# Editing a nanobody against a TfoX/Sxy family protein

Target, a TfoX/Sxy family protein from Pseudomonadota: MANSLAGEVAYTLRGLGDVEVRRFFAGSSLRLGGVQFAFVMKGVLYLRVNDLTRGKFEDAGCKPFSYAGGDRKMTVASYYEAPADVMEDPSMLRRWVRDAHRAAIQAKSAGRRGWQRRAKRT

Starting nanobody, numbered sequentially along its chain: QVQLQESGGGSVQAGGSLKLSCAASGRTSSILIMGWFRQAPGQDREFVATIAGNVMTLYADSVKGRFTISRDNAKNTGYLQMNSLKPEDTAVYYCAASNDLAGDNADDYDYWGQGTQVTVSS

In silico complex, binder last:
């Protein structure tokens, strides 16, 4: 059997640490240090973005992940398609993944720190 | 900014059914994901099920085919229908929610309820 796209990407990224592939709805998530930075769905790799990085995806013509939610399209602005030229260049993919992983860590740290800090003080 | 309150827990005999509810209040329009986790005494919190929108679901293997997750976005309420209950399903069940895509990792969820006890007798 051919390897999955998620498995191939995880192999390319092995120098960054332990990249874990897990089931994620109808696709697979990719995690580094316990933090999800990407997922693959229907043969497309989506990378986590934040406000600092979203522009380079949009400049490359990439779209955010979307799915049908009942009668309408639901858009997930925190994940964008990886550009084709990034997918073809392992060095470039590793750099874009570092940005995605940092965006994912920052999003979770900011939310968790605020909530947990307030709870501890009372 | 989001508060979650579980209800519907209780005691049943093995083979029975329960339906849990999770009412969300506050800034609920930002919730993308609702999920359920459970924790038995002396165990780590365990993933049960999660839903994005109304259509994308993921279940733990131990509950697949017996449990059904759903949500009613108009009521800001999630549900977990639990059928064919077994003694090993005994746990405190927690509702969780996220403003981002999240799967089976509790660390990815921003908001948590207080928990509701489910006890399944032999």
């Amino acid at each position: 059997m051919a390897n999955s796209l998620a498995g191939e990407v995880a192999y390319t990224l092995r120098g960054l640490g332990d990249v874990e592939v897990r089931r994620f709805f109808a696709g697979s998530s990719l995690r580094l240090g316990g933090v999800q930075f990407a997922f693959v769905m229907k043969g497309v790799l989506y990378l986590r973005v934040n406000d600092l990085t979203r522009g380079k995806f949009e400049d490359a013509g990439c779209k955010p992940f979307s799915y049908a939610g009942g009668d309408r399209k639901m858009t997930v602005a925190s994940y964008y398609e990886a550009p084709a030229d990034v997918m073809e260049d392992p060095s470039m993919l590793r750099r874009w993944v570092r940005d995605a992983h940092r965006a994912a860590i920052q999003a979770k740290s900011a939310g968790r720190r605020g909530w947990q800090r307030r709870a501890k003080r009372t | 900014q989001v508060q979650l309150q579980e209800s519907g827990g209780g005691s049943v005999q093995a083979g029975g059914s329960l339906k849990l509810s999770c009412a969300a209040s506050g800034r609920t329009s930002s919730i993308l994901i609702m999920g359920w986790f459970r924790q038995a005494p002396g165990q780590d919190r365990e993933f049960v099920a999660t839903i994005a929108g109304n259509v994308m679901t993921l279940y733990a293997d131990s509950v697949k085919g017996r449990f059904t997750i759903s949500r009613d976005n108009a009521k800001n309420t999630g549900y977990l229908q639990m059928n064919s209950l077994k003694p090993e399903d005994t746990a405190v069940y927690y509702c969780a929610a996220s403003n981002d895509l999240a799967g089976d990792n509790a660390d990815d969820y921003d908001y948590w309820g207080q928990g509701t006890q489910v006890t399944v007798s032999s």

All structures and outcomes here come from a prediction model rather than from measurement, so real binding may differ.

## CDR3 and the target's aromatic patch

What happens when L101E puts an acid in the binder's CDR3? Predicted binding is greatly reduced. Leu101 rests among the target's Phe24, Phe39, Phe65, Val76 and Tyr79, whereas with glutamate the model cannot place the binder reliably. Burying a charge in this largely aromatic patch is probably too costly.

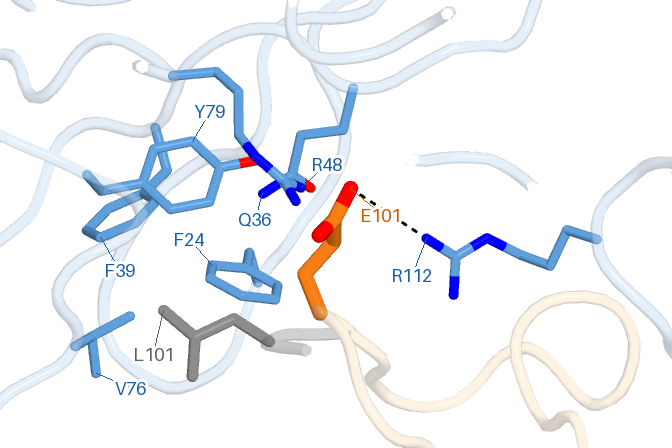
L101E beside target Phe24, Phe39 and Tyr79, with the old side chain gray, the new one orange and target residues blue. Dashes in these pictures mark polar contacts in a single prediction; a bond that most other predictions lack is treated as absent in the text.

How does an aromatic ring fare at the same position, with L101Y? This design is also far less likely to bind, by the model, so leucine stays. There is no dependable structure to inspect, but tyrosine may be too long, rigid or polar for the space that leucine fills.

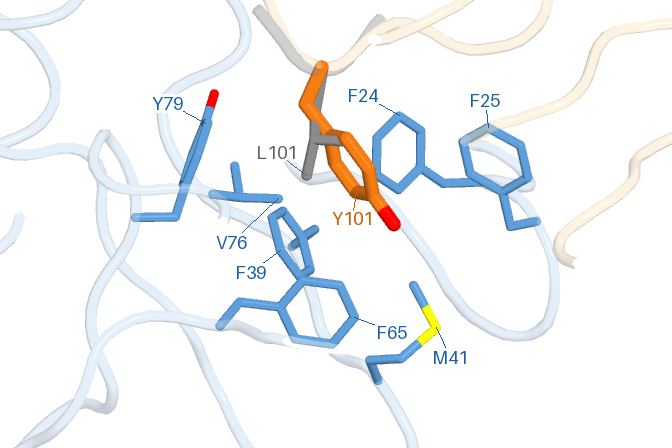
L101Y with target Phe24, Phe39, Phe65 and Tyr79.

## CDR3 and CDR2 along target residues 22 to 25

What does D104H do further along CDR3? It is predicted to impair binding. The binder's Asp104 forms a salt bridge with Arg22 on a target strand, while histidine only lies against that arginine. A mostly neutral ring seems a poor substitute for the negative charge.

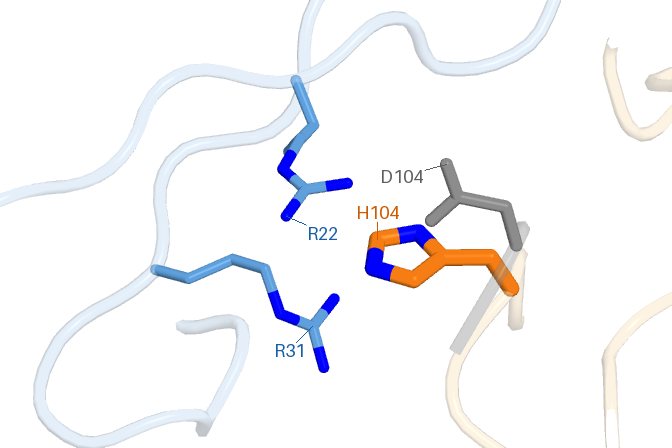
D104H with target Arg22 and Arg31.

What if G103Q gives the neighbouring CDR3 glycine a side chain? Predicted binding is reduced. Gly103 only grazes target Phe24, whereas glutamine leans on it and hydrogen-bonds to the backbone of target Arg23 and Phe25. The binder also shifts: its Arg45 meets target Trp115, and its Asp108 loses a salt bridge to target Arg31. That rearrangement may cost more than the new contacts return.

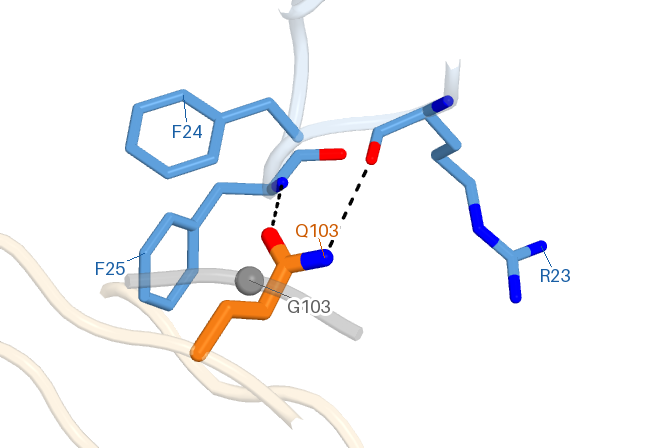
G103Q with target Arg23, Phe24 and Phe25.

How does the design respond to A52R in CDR2? By the model, it becomes much less likely to bind. The binder's Ala52 sits against target Phe25, and the arginine variant has no trustworthy placement. A positive charge is plausibly unwelcome on this nonpolar surface.

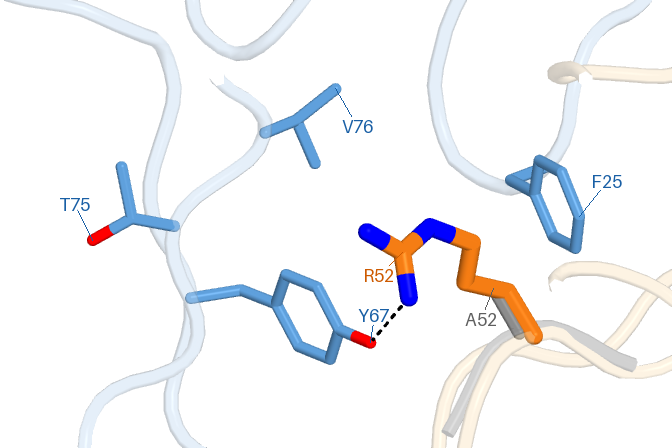
A52R with target Phe25, Tyr67 and Val76.

Back in CDR3, what comes of D104F? The edit is predicted to impair binding. Phenylalanine settles against target Arg23, giving up aspartate's salt bridge to target Arg22. Two different rings have now fallen short, which suggests that the charge pair matters.

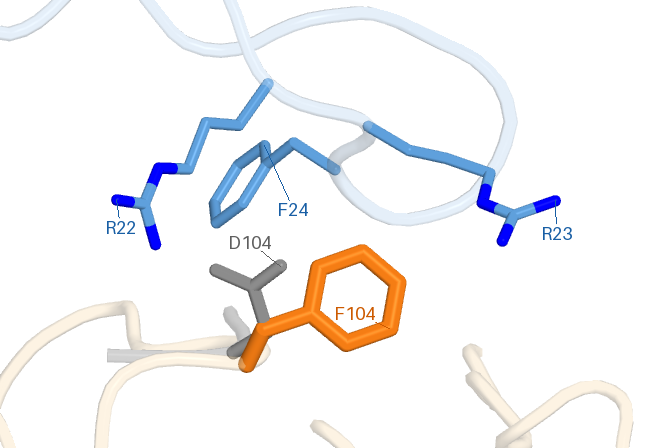
D104F with target Arg22, Arg23 and Phe24.

## CDR3 between the target's loop, strands and helix

What follows when D108W exchanges another CDR3 acid for a large ring system? Predicted binding is about unchanged, and the starting nanobody remains the best design so far. Asp108 pairs with the target's Arg31 and helical Lys108; tryptophan instead lies against target Val35, Arg48, Ala104, Ala107 and Lys108. Elsewhere, binder Arg45, Ala52 and Asn54 gain contacts with target Trp115, Tyr67 and Gly70, respectively. Together these may offset the lost salt bridges.

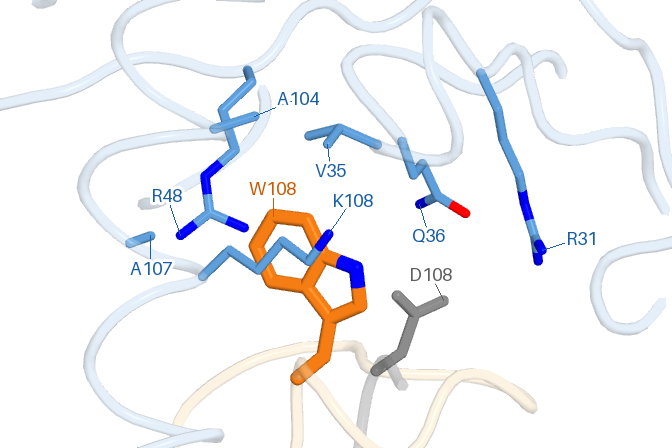
D108W with target Arg31, Val35, Arg48 and Lys108.

What is the effect of A102V, a small enlargement in CDR3? Predicted binding is improved, and the edit is carried forward. Both side chains merely brush target Phe24 and Phe25, so direct contacts do not explain the gain. The binder shifts, however: its Leu101 gains a backbone hydrogen bond to target Gln36 and leaves target Val76, while its Gly53 loses a backbone hydrogen bond to target Tyr67. Branched valine may favor a different seating of the loop.

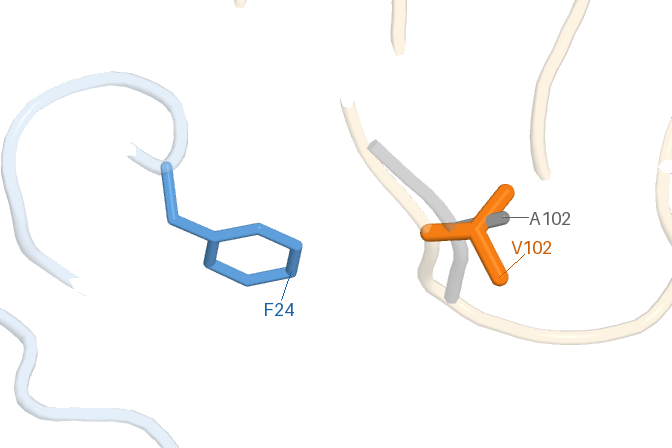
A102V with target Phe24.

With Val102 in place, how does D100F fare in the same loop? It is predicted to impair binding severely. The binder's Asp100 makes a salt bridge with target Arg48, whereas phenylalanine presses against target Arg48, Ser78 and Ala107. Binder Leu101 also reaches target Phe25, but the added packing apparently cannot replace the charge pair.

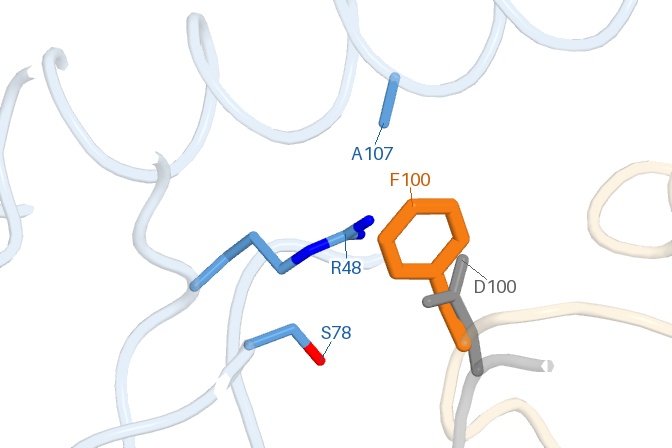
D100F with target Arg48, Ser78 and Ala107.

## CDR2 and the target's aromatic loops

What does a branched side chain do in CDR2, with G53V? The model rates this variant less likely to bind than the best design so far. Gly53 lightly touches target Tyr67, while valine contacts target Met74. The contacts give no clear cause, though glycine may allow a backbone shape that valine resists.

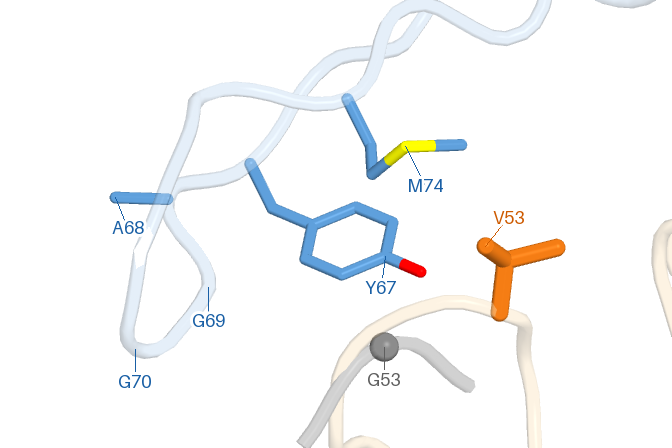
G53V with target Tyr67, Gly69 and Met74.

What happens when L58Q makes a CDR2 side chain polar? It is predicted to improve binding and joins A102V in the best design so far. Leucine lies against target Arg23 and Phe25. Glutamine keeps the Phe25 contact and adds a hydrogen bond to that residue's backbone. This bond probably outweighs the packing lost at Arg23 and between binder Asn105 and target Arg31.

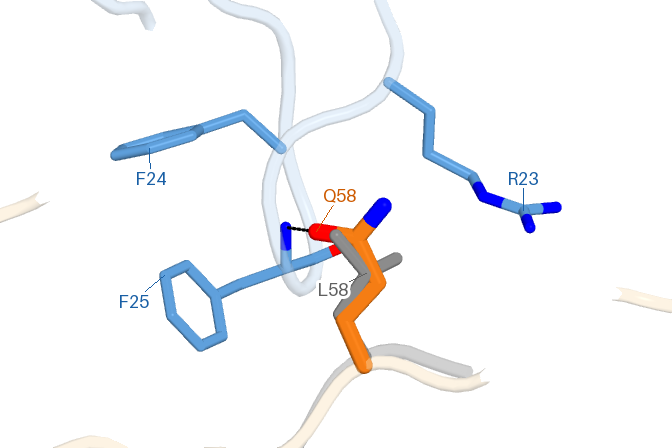
L58Q with target Arg23, Phe24 and Phe25.

How does M56I, a swap between hydrophobic residues in CDR2, turn out? Predicted binding is reduced. Met56 spans the target's Phe25, Phe65 and Tyr67. Isoleucine misses Phe65, and binder Ile33 also loses its contact with Phe25. Methionine's longer, flexible chain seems better able to reach across these rings.

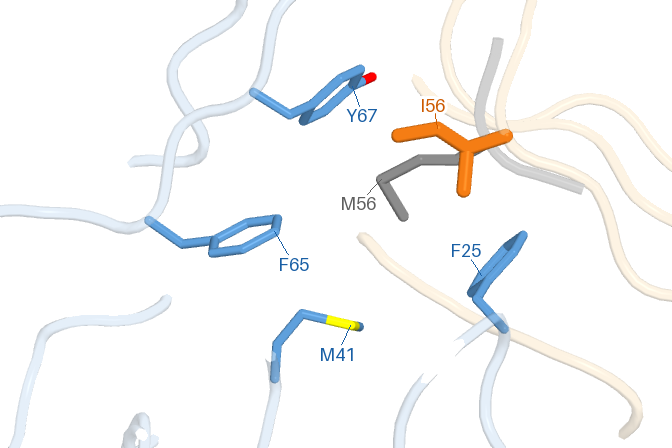
M56I with target Phe25, Phe65 and Tyr67.

What if Y59F removes a hydroxyl group from CDR2? The design is about as likely to bind as before, by the model, and tyrosine is retained. Tyr59 has a backbone hydrogen bond to target Arg23, while phenylalanine makes no lasting contact. New packing of binder Gln58 on target Phe24, and binder Asn105 on target Arg31, may balance the loss.

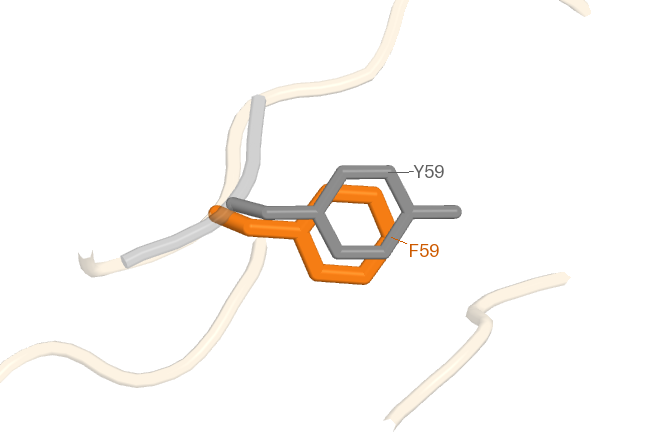
Y59F, with no target residue near enough to be drawn.

## CDR3 around target Arg31

What results from N105I, which makes a CDR3 position hydrophobic? By the model, the design is more likely to bind, and the edit is kept. Asn105 scarcely reaches target Arg31, whereas isoleucine fits against both Arg22 and Arg31 of the target. Arginine has a hydrocarbon stem beneath its charged tip, which may offer isoleucine a useful surface.

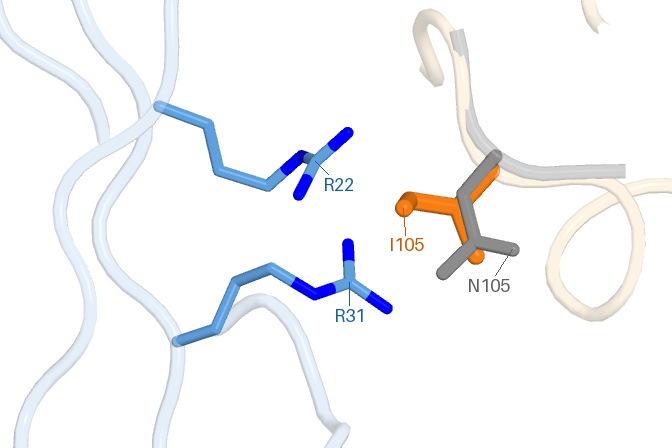
N105I with target Arg22 and Arg31.

How does D108N, turning a CDR3 acid into its amide, affect the design? It is predicted to impair binding. The salt bridges to target Arg31 and Lys108 disappear, leaving only a faint contact with Lys108. Unlike tryptophan, asparagine apparently supplies too little packing to make up for the missing charge.

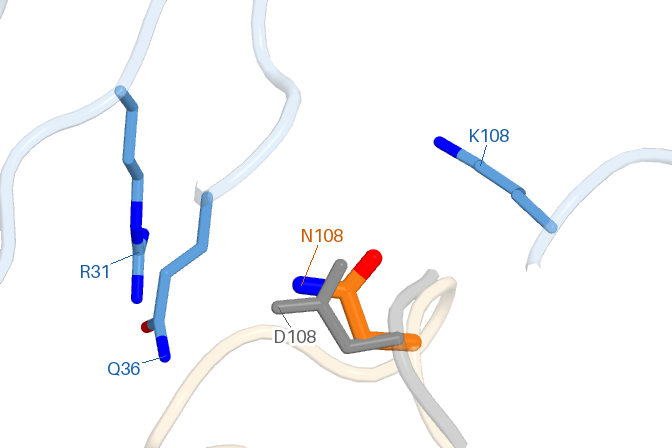
D108N with target Arg31, Gln36 and Lys108.

## CDR2 and CDR1 around target Phe25

What does A52Y do in CDR2? Predicted binding stays roughly level, so alanine remains. Ala52 now touches target Phe25 and Tyr67, and tyrosine adds target Phe65 without evident benefit. Since a large residue fits, arginine's earlier result may reflect charge more than size, although that trial used the starting design.

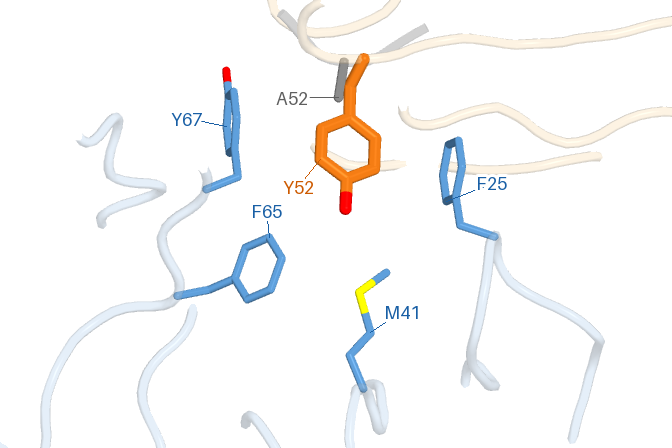
A52Y with target Phe25, Phe65 and Tyr67.

What is the effect of placing an amide in CDR1 with I33Q? Predicted binding is essentially unchanged, and the edit is not kept. Ile33 rests on target Phe25, which glutamine only skims, and binder Lys64 comes near the similarly charged target Arg23. The isoleucine contact appears to contribute little.

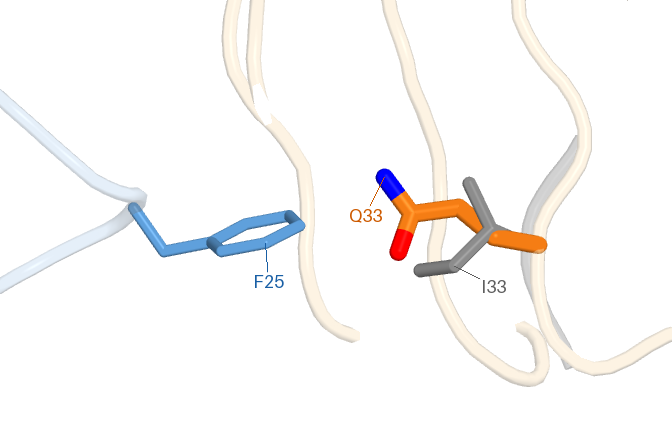
I33Q with target Phe25.

## The whole interface

The best design overall carries L58Q, A102V and N105I. By the model, it is far more likely to bind than the starting nanobody, and its interface is predicted with confidence.

Final sequence: QVQLQESGGGSVQAGGSLKLSCAASGRTSSILIMGWFRQAPGQDREFVATIAGNVMTQYADSVKGRFTISRDNAKNTGYLQMNSLKPEDTAVYYCAASNDLVGDIADDYDYWGQGTQVTVSS

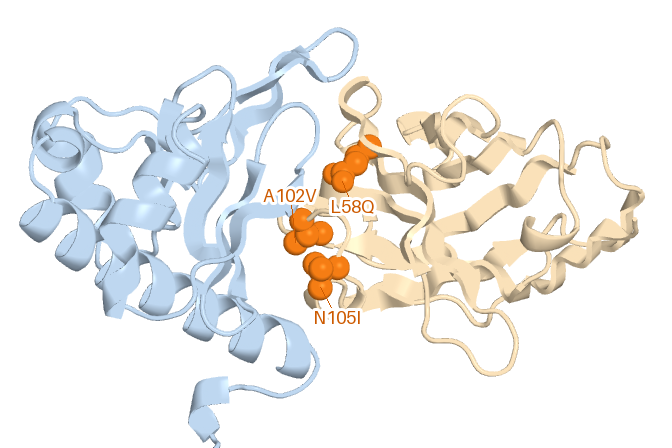
The final complex, with the target pale blue, the binder pale orange and the side chains changed by L58Q, A102V and N105I as orange spheres.

Against the target's aromatic residues, the predictions favor hydrophobic side chains of a particular shape: binder Leu101 on Phe24, Phe39 and Phe65, and binder Met56 across Phe25, Phe65 and Tyr67. Nearby, they favor Gln58 in the binder for its hydrogen bond to the target backbone, along with Val102 and glycines at 53 and 103.

Against the target's basic residues, they favor binder acids: Asp100 for Arg48, Asp104 for Arg22, and Asp108 for Arg31 and Lys108, with nonpolar Ile105 lying against Arg22 and Arg31. The binder tolerates Gln33, Tyr52, Phe59 and Trp108 individually, with no predicted gain.

The binder edits the predictions most disfavor are glutamate or tyrosine at 101, arginine at 52 and phenylalanine at 100. They also argue against giving up a salt bridge, since new packing appeared to cover that loss only with tryptophan at 108.